Mutations in an antibody Fv against a Brevibacillus DUF1788 protein

The target is a DUF1788 domain-containing protein from Brevibacillus: MNKEELIRQYKQELKEGKVVLVEENRELFVKNGLLYMRRTDGTREIQVHVDQARTALEELAKKRIREMEQAIEVQRFLDE

The starting Fv, numbered sequentially along each chain: VH: QVQLVESGGGVVRPGRSLRLSCAASGFTFSDANMNWVRQAPGKGLEWVAYISDDSSRKYYRDSVKGRFTISRDDSKNTLYLQMNSLRTEDTAVYYCARTGEEVTKDGRRHSDIDVWGLGTTVTVSS VL: DIVMTQSPLSLSVTPGEPASISCRSSQSLLFLEDHYSLDWYLQKPGHSPQLLIYLVSNRYSGVPDRFSGSGSGTEYTLKISRVEAEDVGVYYCMQRYQHPITFGQGTKLEIK

In silico complex, binder last:
Amino acid sequence: MNKEELIRQYKQELKEGKVVLVEENRELFVKNGLLYMRRTDGTREIQVHVDQARTALEELAKKRIREMEQAIEVQRFLDE
Amino acid sequence: QVQLVESGGGVVRPGRSLRLSCAASGFTFSDANMNWVRQAPGKGLEWVAYISDDSSRKYYRDSVKGRFTISRDDSKNTLYLQMNSLRTEDTAVYYCARTGEEVTKDGRRHSDIDVWGLGTTVTVSS
Amino acid sequence: DIVMTQSPLSLSVTPGEPASISCRSSQSLLFLEDHYSLDWYLQKPGHSPQLLIYLVSNRYSGVPDRFSGSGSGTEYTLKISRVEAEDVGVYYCMQRYQHPITFGQGTKLEIK
């Protein structure tokens, strides 16, 4: 799964009313047609702009791809 | 006019239970996140508990975890605090407080604790 | 838990003179870009608390412009440019960066 496919999946989750965990301890979600962020361990919700949400989803996708690549490397090592 | 009115306070012995209620009016209660905040006699403000608008997130201060339960009934526009195993250090005025939406200078919407009730007094003594 | 430390804890001011209250947090309250999760409340004698300033520097509706807030990181300040009799009460800073929500100890403002 590539970066564009992951971002499409995250956007679909947001459309479904799901919360997307982005960089450390922050959640992205939609409320009343607007984008918001909050900390997973906090109560303050603040509206974010589309550009901020796009950046957060891109960084999430890059991190996920790095994790998948690292997991493949580990599996190859263990199967040696 | 936005209004929050607490009730259910009283004088009880340690180990007993009380249930506080907060009646809300003048806003869409189901859209608001809610808090309980307390103030011991002559002391400062101390947050107690939080509940999100859909009840999916609940948080408590450590000293009340396992003893207090925050809940809401949106059909009655009412917030609750069930207080079990009460201790003398729980003696305070208890406020319910609404998290409302405000707009910053930059035009961003955000949530603040903006409206507080009048308070109800809980006294726990032997 | 984030510890909020206010200074001074008591302040006596001549009417018409400025007042300044400091609040220090035990860690940064930076949430998003330049948004710091720090609010100020006033509790007038015999009343429940009222919101004055949210997110460091934004005045809540109906709050006079003689109130202003500033700060970043771990250090925040509430200023009153000209203290009036109606400003008497206890001022609290509060963080909503993470739970548990925590308040400063309060600063009691009195008129000389």

All structures and outcomes here are computed predictions rather than laboratory measurements.

Q: VH H110, in CDR-H3, rests against target I46. After H110->A, is the binder predicted to attach better than the starting design?

A: Yes, far better, and this mutant becomes the baseline. Alanine only grazes target E45 and I46, but VL L55 now meets I46, VL L32 meets target V48, and VH E101 packs against target Y36. A salt bridge from VH D53 to target K31 is lost. Removing the ring may let the surrounding loops settle closer.

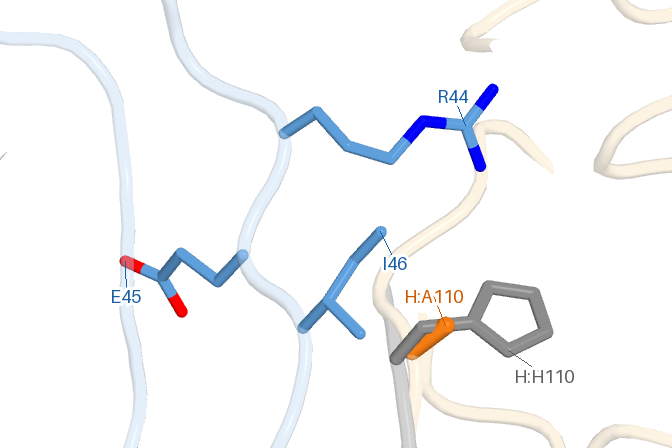
VH H110->A near target R44, E45 and I46, with the old side chain gray, the new one orange and target residues blue. The close-ups each come from a single predicted structure, whose polar contacts are dashed; some don't hold up in repeat predictions, and the text doesn't count them.

Q: VL Y97, in CDR-L3, lies against target R39 and hydrogen bonds to it through both backbone and side chain. Does Y97->F improve on the baseline?

A: No, predicted binding is on a par, and tyrosine stays. Phenylalanine keeps the packing and the backbone bond, suggesting that the hydroxyl adds little.

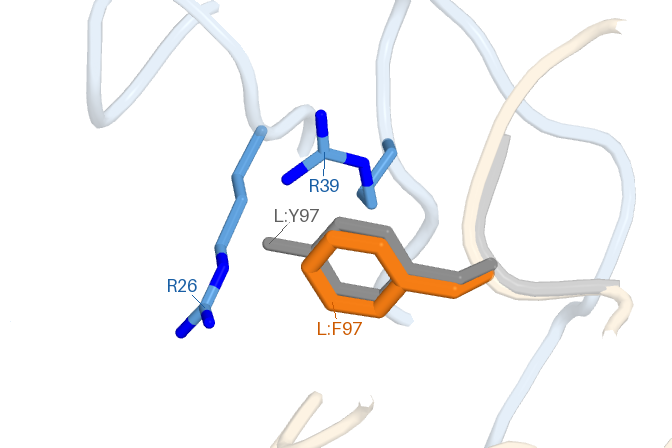
VL Y97->F with target R26 and R39.

Q: VL H99, in CDR-L3, touches target loop residue D41 and shares a backbone hydrogen bond with it. Does H99->V retain, exceed or fall short of the baseline's binding?

A: It exceeds it in the prediction and is carried forward. Valine keeps both contacts, while VH R57 gains a hydrogen bond to the backbone of target R39. A compact, branched side chain may fit this loop more comfortably than a ring.

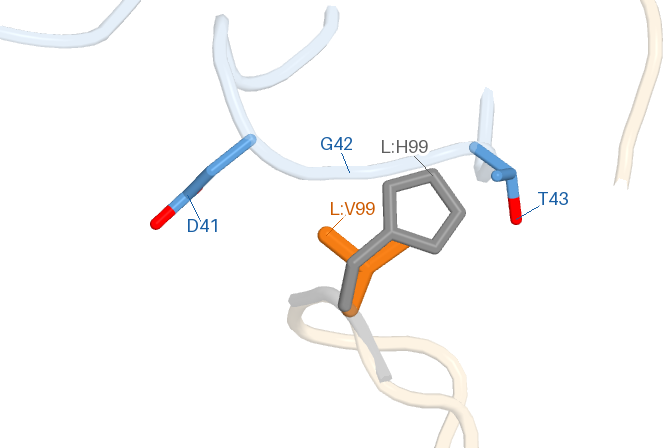
VL H99->V with target D41, G42 and T43.

Q: VL V99 now supplies that packing and backbone bond to target D41. What happens to binding with V99->Y?

A: It is predicted to drop sharply, so valine stays. The mutant cannot be placed reliably on the target, leaving its contacts unknown. Tyrosine is probably too bulky for a spot where the two backbones approach so closely.

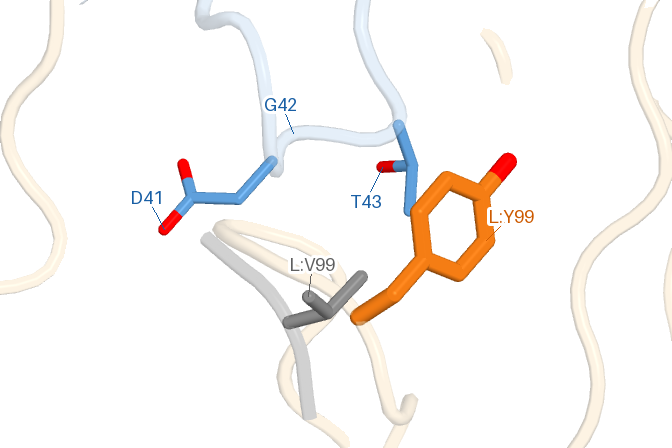
VL V99->Y with target D41, G42 and T43.

Q: VL F31, in CDR-L1, nestles among target M37, R38, R39 and I46, and its backbone hydrogen bonds to target R26. What is the verdict on F31->N?

A: Unfavourable, with much weaker predicted binding and no dependable model of the complex. A small polar amide probably cannot replace a ring that covers methionine, isoleucine and the nonpolar parts of the arginines.

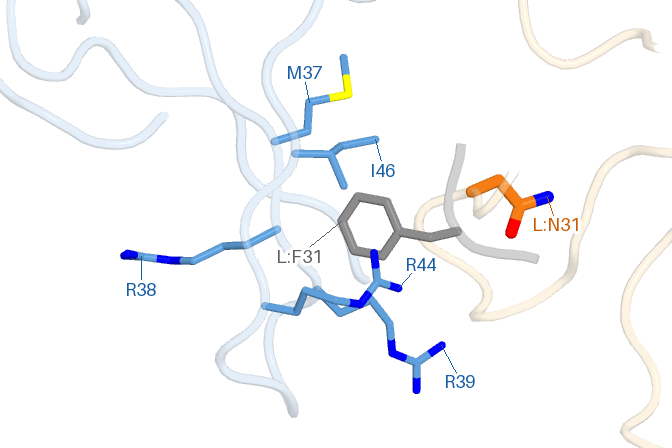
VL F31->N with target M37, R38, R39, R44 and I46.

Q: VH S111, in CDR-H3, hydrogen bonds to the backbone of target E45 through both its hydroxyl and its own backbone, which also bonds to target R44. Does S111->E improve complementarity?

A: No, computed binding worsens greatly, and the bound arrangement is uncertain. Glutamate cannot donate a hydrogen bond as serine does, and its longer, charged side chain may crowd the paired backbones or repel target E45.

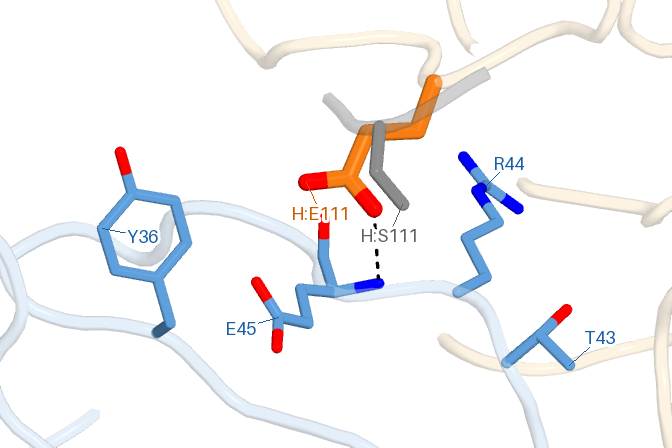
VH S111->E with target Y36, T43, R44 and E45.

Q: VH R109, in CDR-H3, leans on Y36 in a target strand, while its backbone hydrogen bonds to the backbone and side chain of target Q47. After R109->P, does the binder attach better?

A: No, it is predicted to attach far less well, with no trustworthy placement. Losing the long side chain against target Y36 may be responsible. Proline also lacks a backbone NH and constrains the loop, which could further disturb the pairing with target Q47.

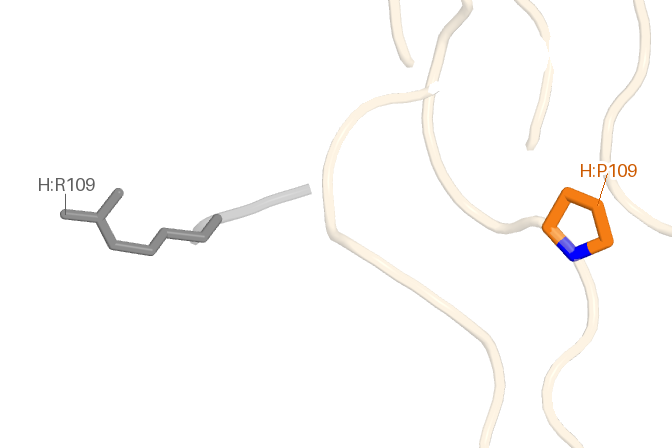
VH R109->P, with the previous binder overlaid on the new pose.

Q: The ring of VL F31 contacts target M37 through R39 and I46. Compared with the baseline, does F31->H improve binding?

A: No, predicted binding declines steeply, and the model is too uncertain to assign contacts. Histidine is aromatic but smaller and more polar, so a ring alone seems insufficient for this patch.

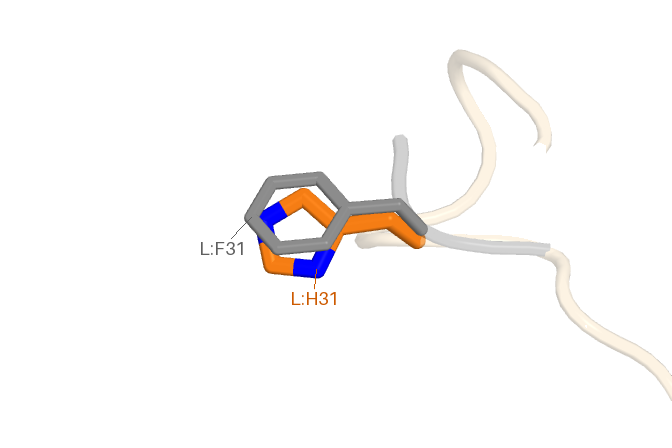
VL F31->H, with the previous binder overlaid on the new pose.

Q: VL D39, in CDR-L1, forms a salt bridge with target loop residue R44. Does D39->W retain, exceed or fall short of the baseline's binding?

A: It falls far short in the prediction, and no convincing complex emerges. Tryptophan removes the countercharge for target R44, which also lies near the positive VL R96, and adds considerable bulk. Either effect could matter.

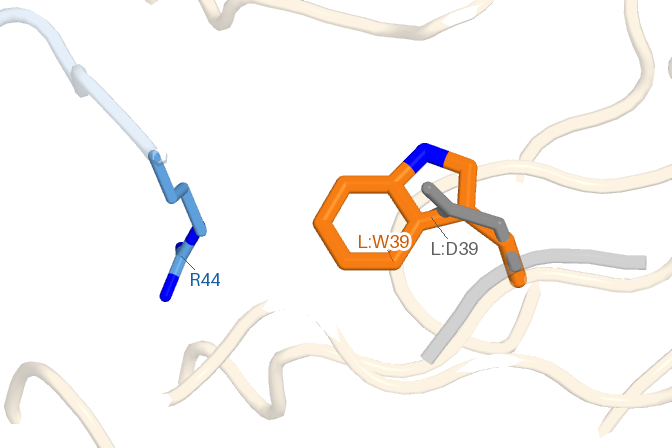
VL D39->W with target R44.

Q: VL F31 spans the target surface from M37, R38 and R39 across to I46. What happens to binding with F31->V?

A: It is expected to fall a long way, and the new contacts are unresolved. Valine is hydrophobic but short. Taken with asparagine and histidine, it suggests that this site needs phenylalanine's breadth and nonpolar character together.

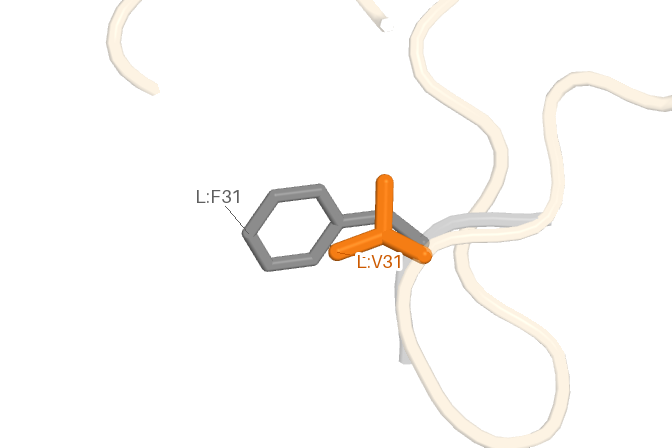
VL F31->V, with the previous binder overlaid on the new pose.

Q: VH R109 lies against target Y36 and pairs through its backbone with target Q47. What is the verdict on R109->Q?

A: Unfavourable: computed binding is far weaker, and the binder's position is doubtful. Glutamine can make ordinary backbone bonds, so this result points to the arginine side chain itself, perhaps its reach or its positive charge beside the aromatic ring of target Y36.

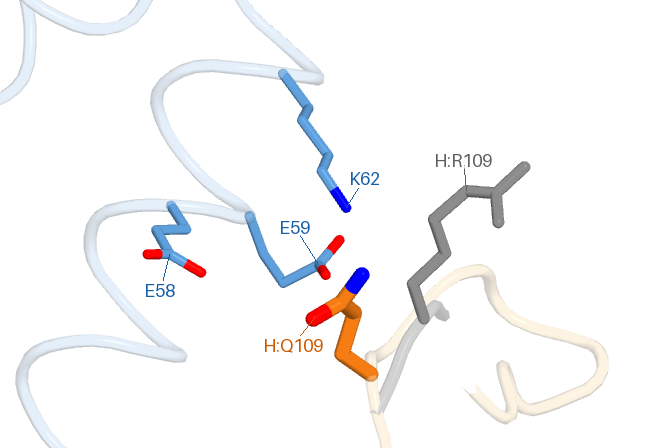
VH R109->Q with target E58, E59 and K62, the previous binder overlaid on the new pose.

Q: VL L30, in CDR-L1, only brushes target strand residue R26. Does L30->W improve complementarity?

A: No, predicted binding is essentially unchanged, and leucine stays. Tryptophan makes similarly faint contact with target R26, while VL L32 loses its packing against target V48. This position probably lies too near the rim for extra bulk to count.

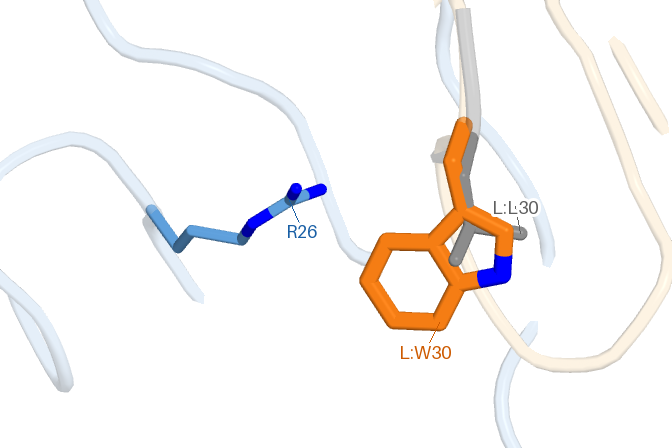
VL L30->W with target R26.

Q: VL V99 sits against target D41, their backbones hydrogen bonded. After V99->T, does the binder attach better?

A: No, it is predicted to attach about as before, so valine remains. Threonine keeps the backbone bond and trades the packing for a side-chain hydrogen bond to the backbone of target D41. The small, branched shape it shares with valine seems more important than polarity.

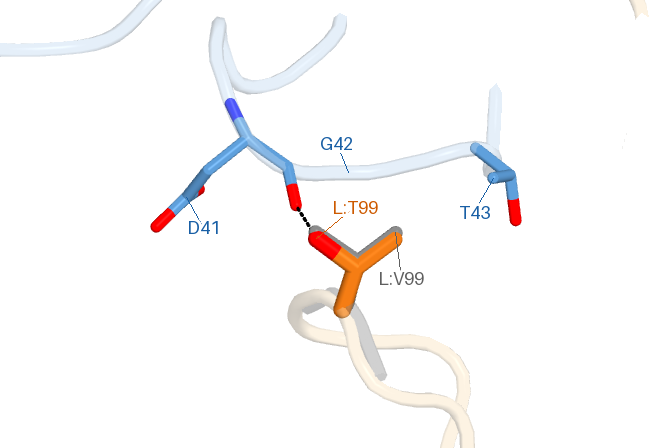
VL V99->T with target D41, G42 and T43.

Q: VL E33, in CDR-L1, hydrogen bonds to Q52 in a target helix. Does E33->W improve on the baseline?

A: No, modelled binding is comparable, and glutamate is kept. Tryptophan packs against target Q52 instead. VL L32 gains contact with target M37 and VL H35 with target I46, but VL F31 loses M37 and its backbone bond to target R26. The gains and losses may cancel.

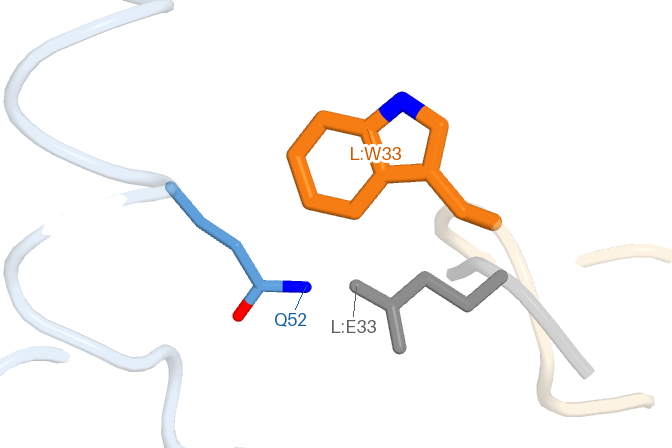
VL E33->W with target Q52.

Q: VL L30 makes only glancing contact with target R26. Does L30->Y retain, exceed or fall short of the baseline's binding?

A: It is predicted to retain it, and the baseline stands. Tyrosine also just skims target R26. VL L32 shifts from target V48 to M37, and VH R57 loses its bond to the backbone of target R39. Like tryptophan, tyrosine appears to find little to grip here.

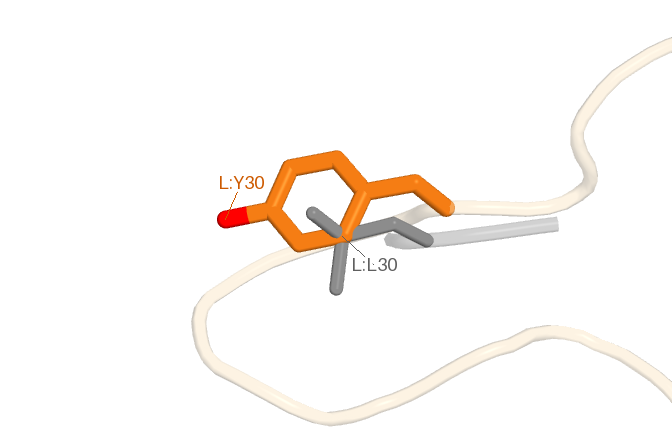
Close-up of VL L30->Y.

Q: VH D112, in CDR-H3, forms a salt bridge with target R44 in the starting design but hardly reaches it in the baseline. What happens to binding with D112->V?

A: It is predicted to go up, and this mutant becomes the baseline. Valine's contact with target R44 is just as marginal, so the contacts do not explain the gain. One possibility is that a poorly paired carboxylate costs more to shield from water than it returns.

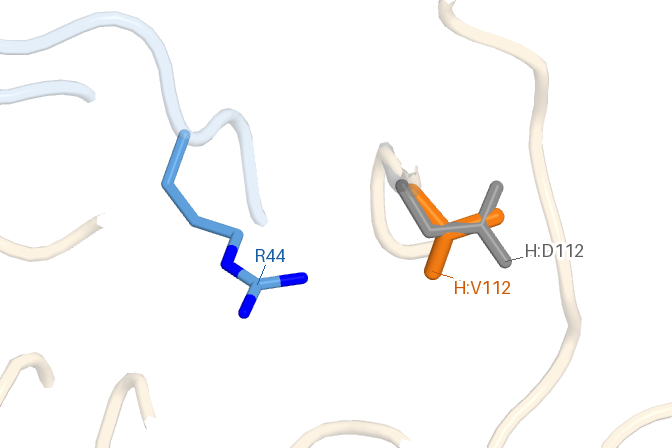
VH D112->V with target R44.

Q: VL D39 still makes its salt bridge with target R44 in this baseline. What is the verdict on D39->Y?

A: Unfavourable, with far weaker predicted binding and no reliable bound structure, so aspartate stays. As with tryptophan, a large neutral ring replaces a small acid, and these mutants cannot separate lost charge from crowding.

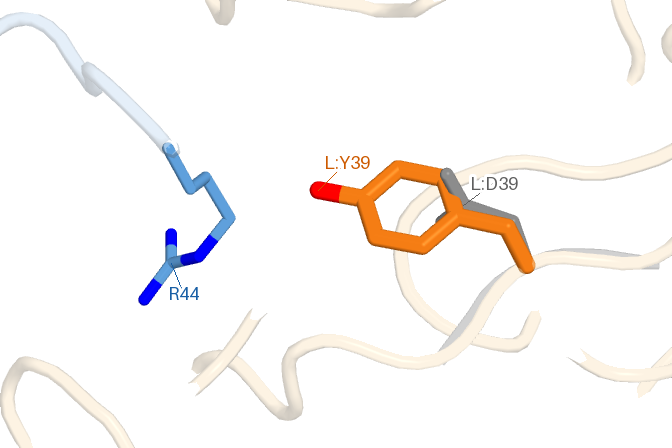
VL D39->Y with target R44.

The best design combines VH H110->A/D112->V with VL H99->V and is predicted to bind far better than the start, with a confidently modelled interface: VH: QVQLVESGGGVVRPGRSLRLSCAASGFTFSDANMNWVRQAPGKGLEWVAYISDDSSRKYYRDSVKGRFTISRDDSKNTLYLQMNSLRTEDTAVYYCARTGEEVTKDGRRASVIDVWGLGTTVTVSS VL: DIVMTQSPLSLSVTPGEPASISCRSSQSLLFLEDHYSLDWYLQKPGHSPQLLIYLVSNRYSGVPDRFSGSGSGTEYTLKISRVEAEDVGVYYCMQRYQVPITFGQGTKLEIK

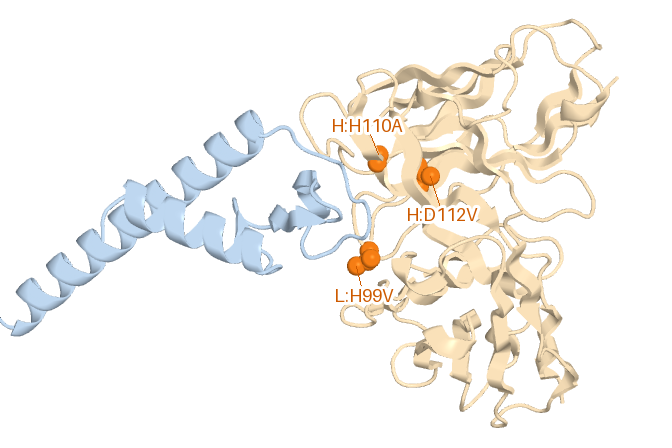
The final complex, with the target pale blue, the binder pale orange and side chains that differ from the start as orange spheres.

The predictions favour a binder that grips the target's strand and loop from Y36 to H49. The sensitive positions call for a broad nonpolar ring at VL 31 against target M37 through R39 and I46, a small acid at VL 39 facing target R44, arginine at VH 109 against target Y36 and Q47, and serine at VH 111 along the backbone of target E45. Around them, compact side chains do best: alanine at VH 110, valine at VH 112, and valine or threonine at VL 99 beside target D41.

VL 30, 33 and 97 tolerate the aromatic mutations tried, without predicted benefit. The predictions argue against bulky rings at VL 39, VL 99 or VH 110, smaller or more polar residues at VL 31, glutamate at VH 111, and proline or glutamine at VH 109.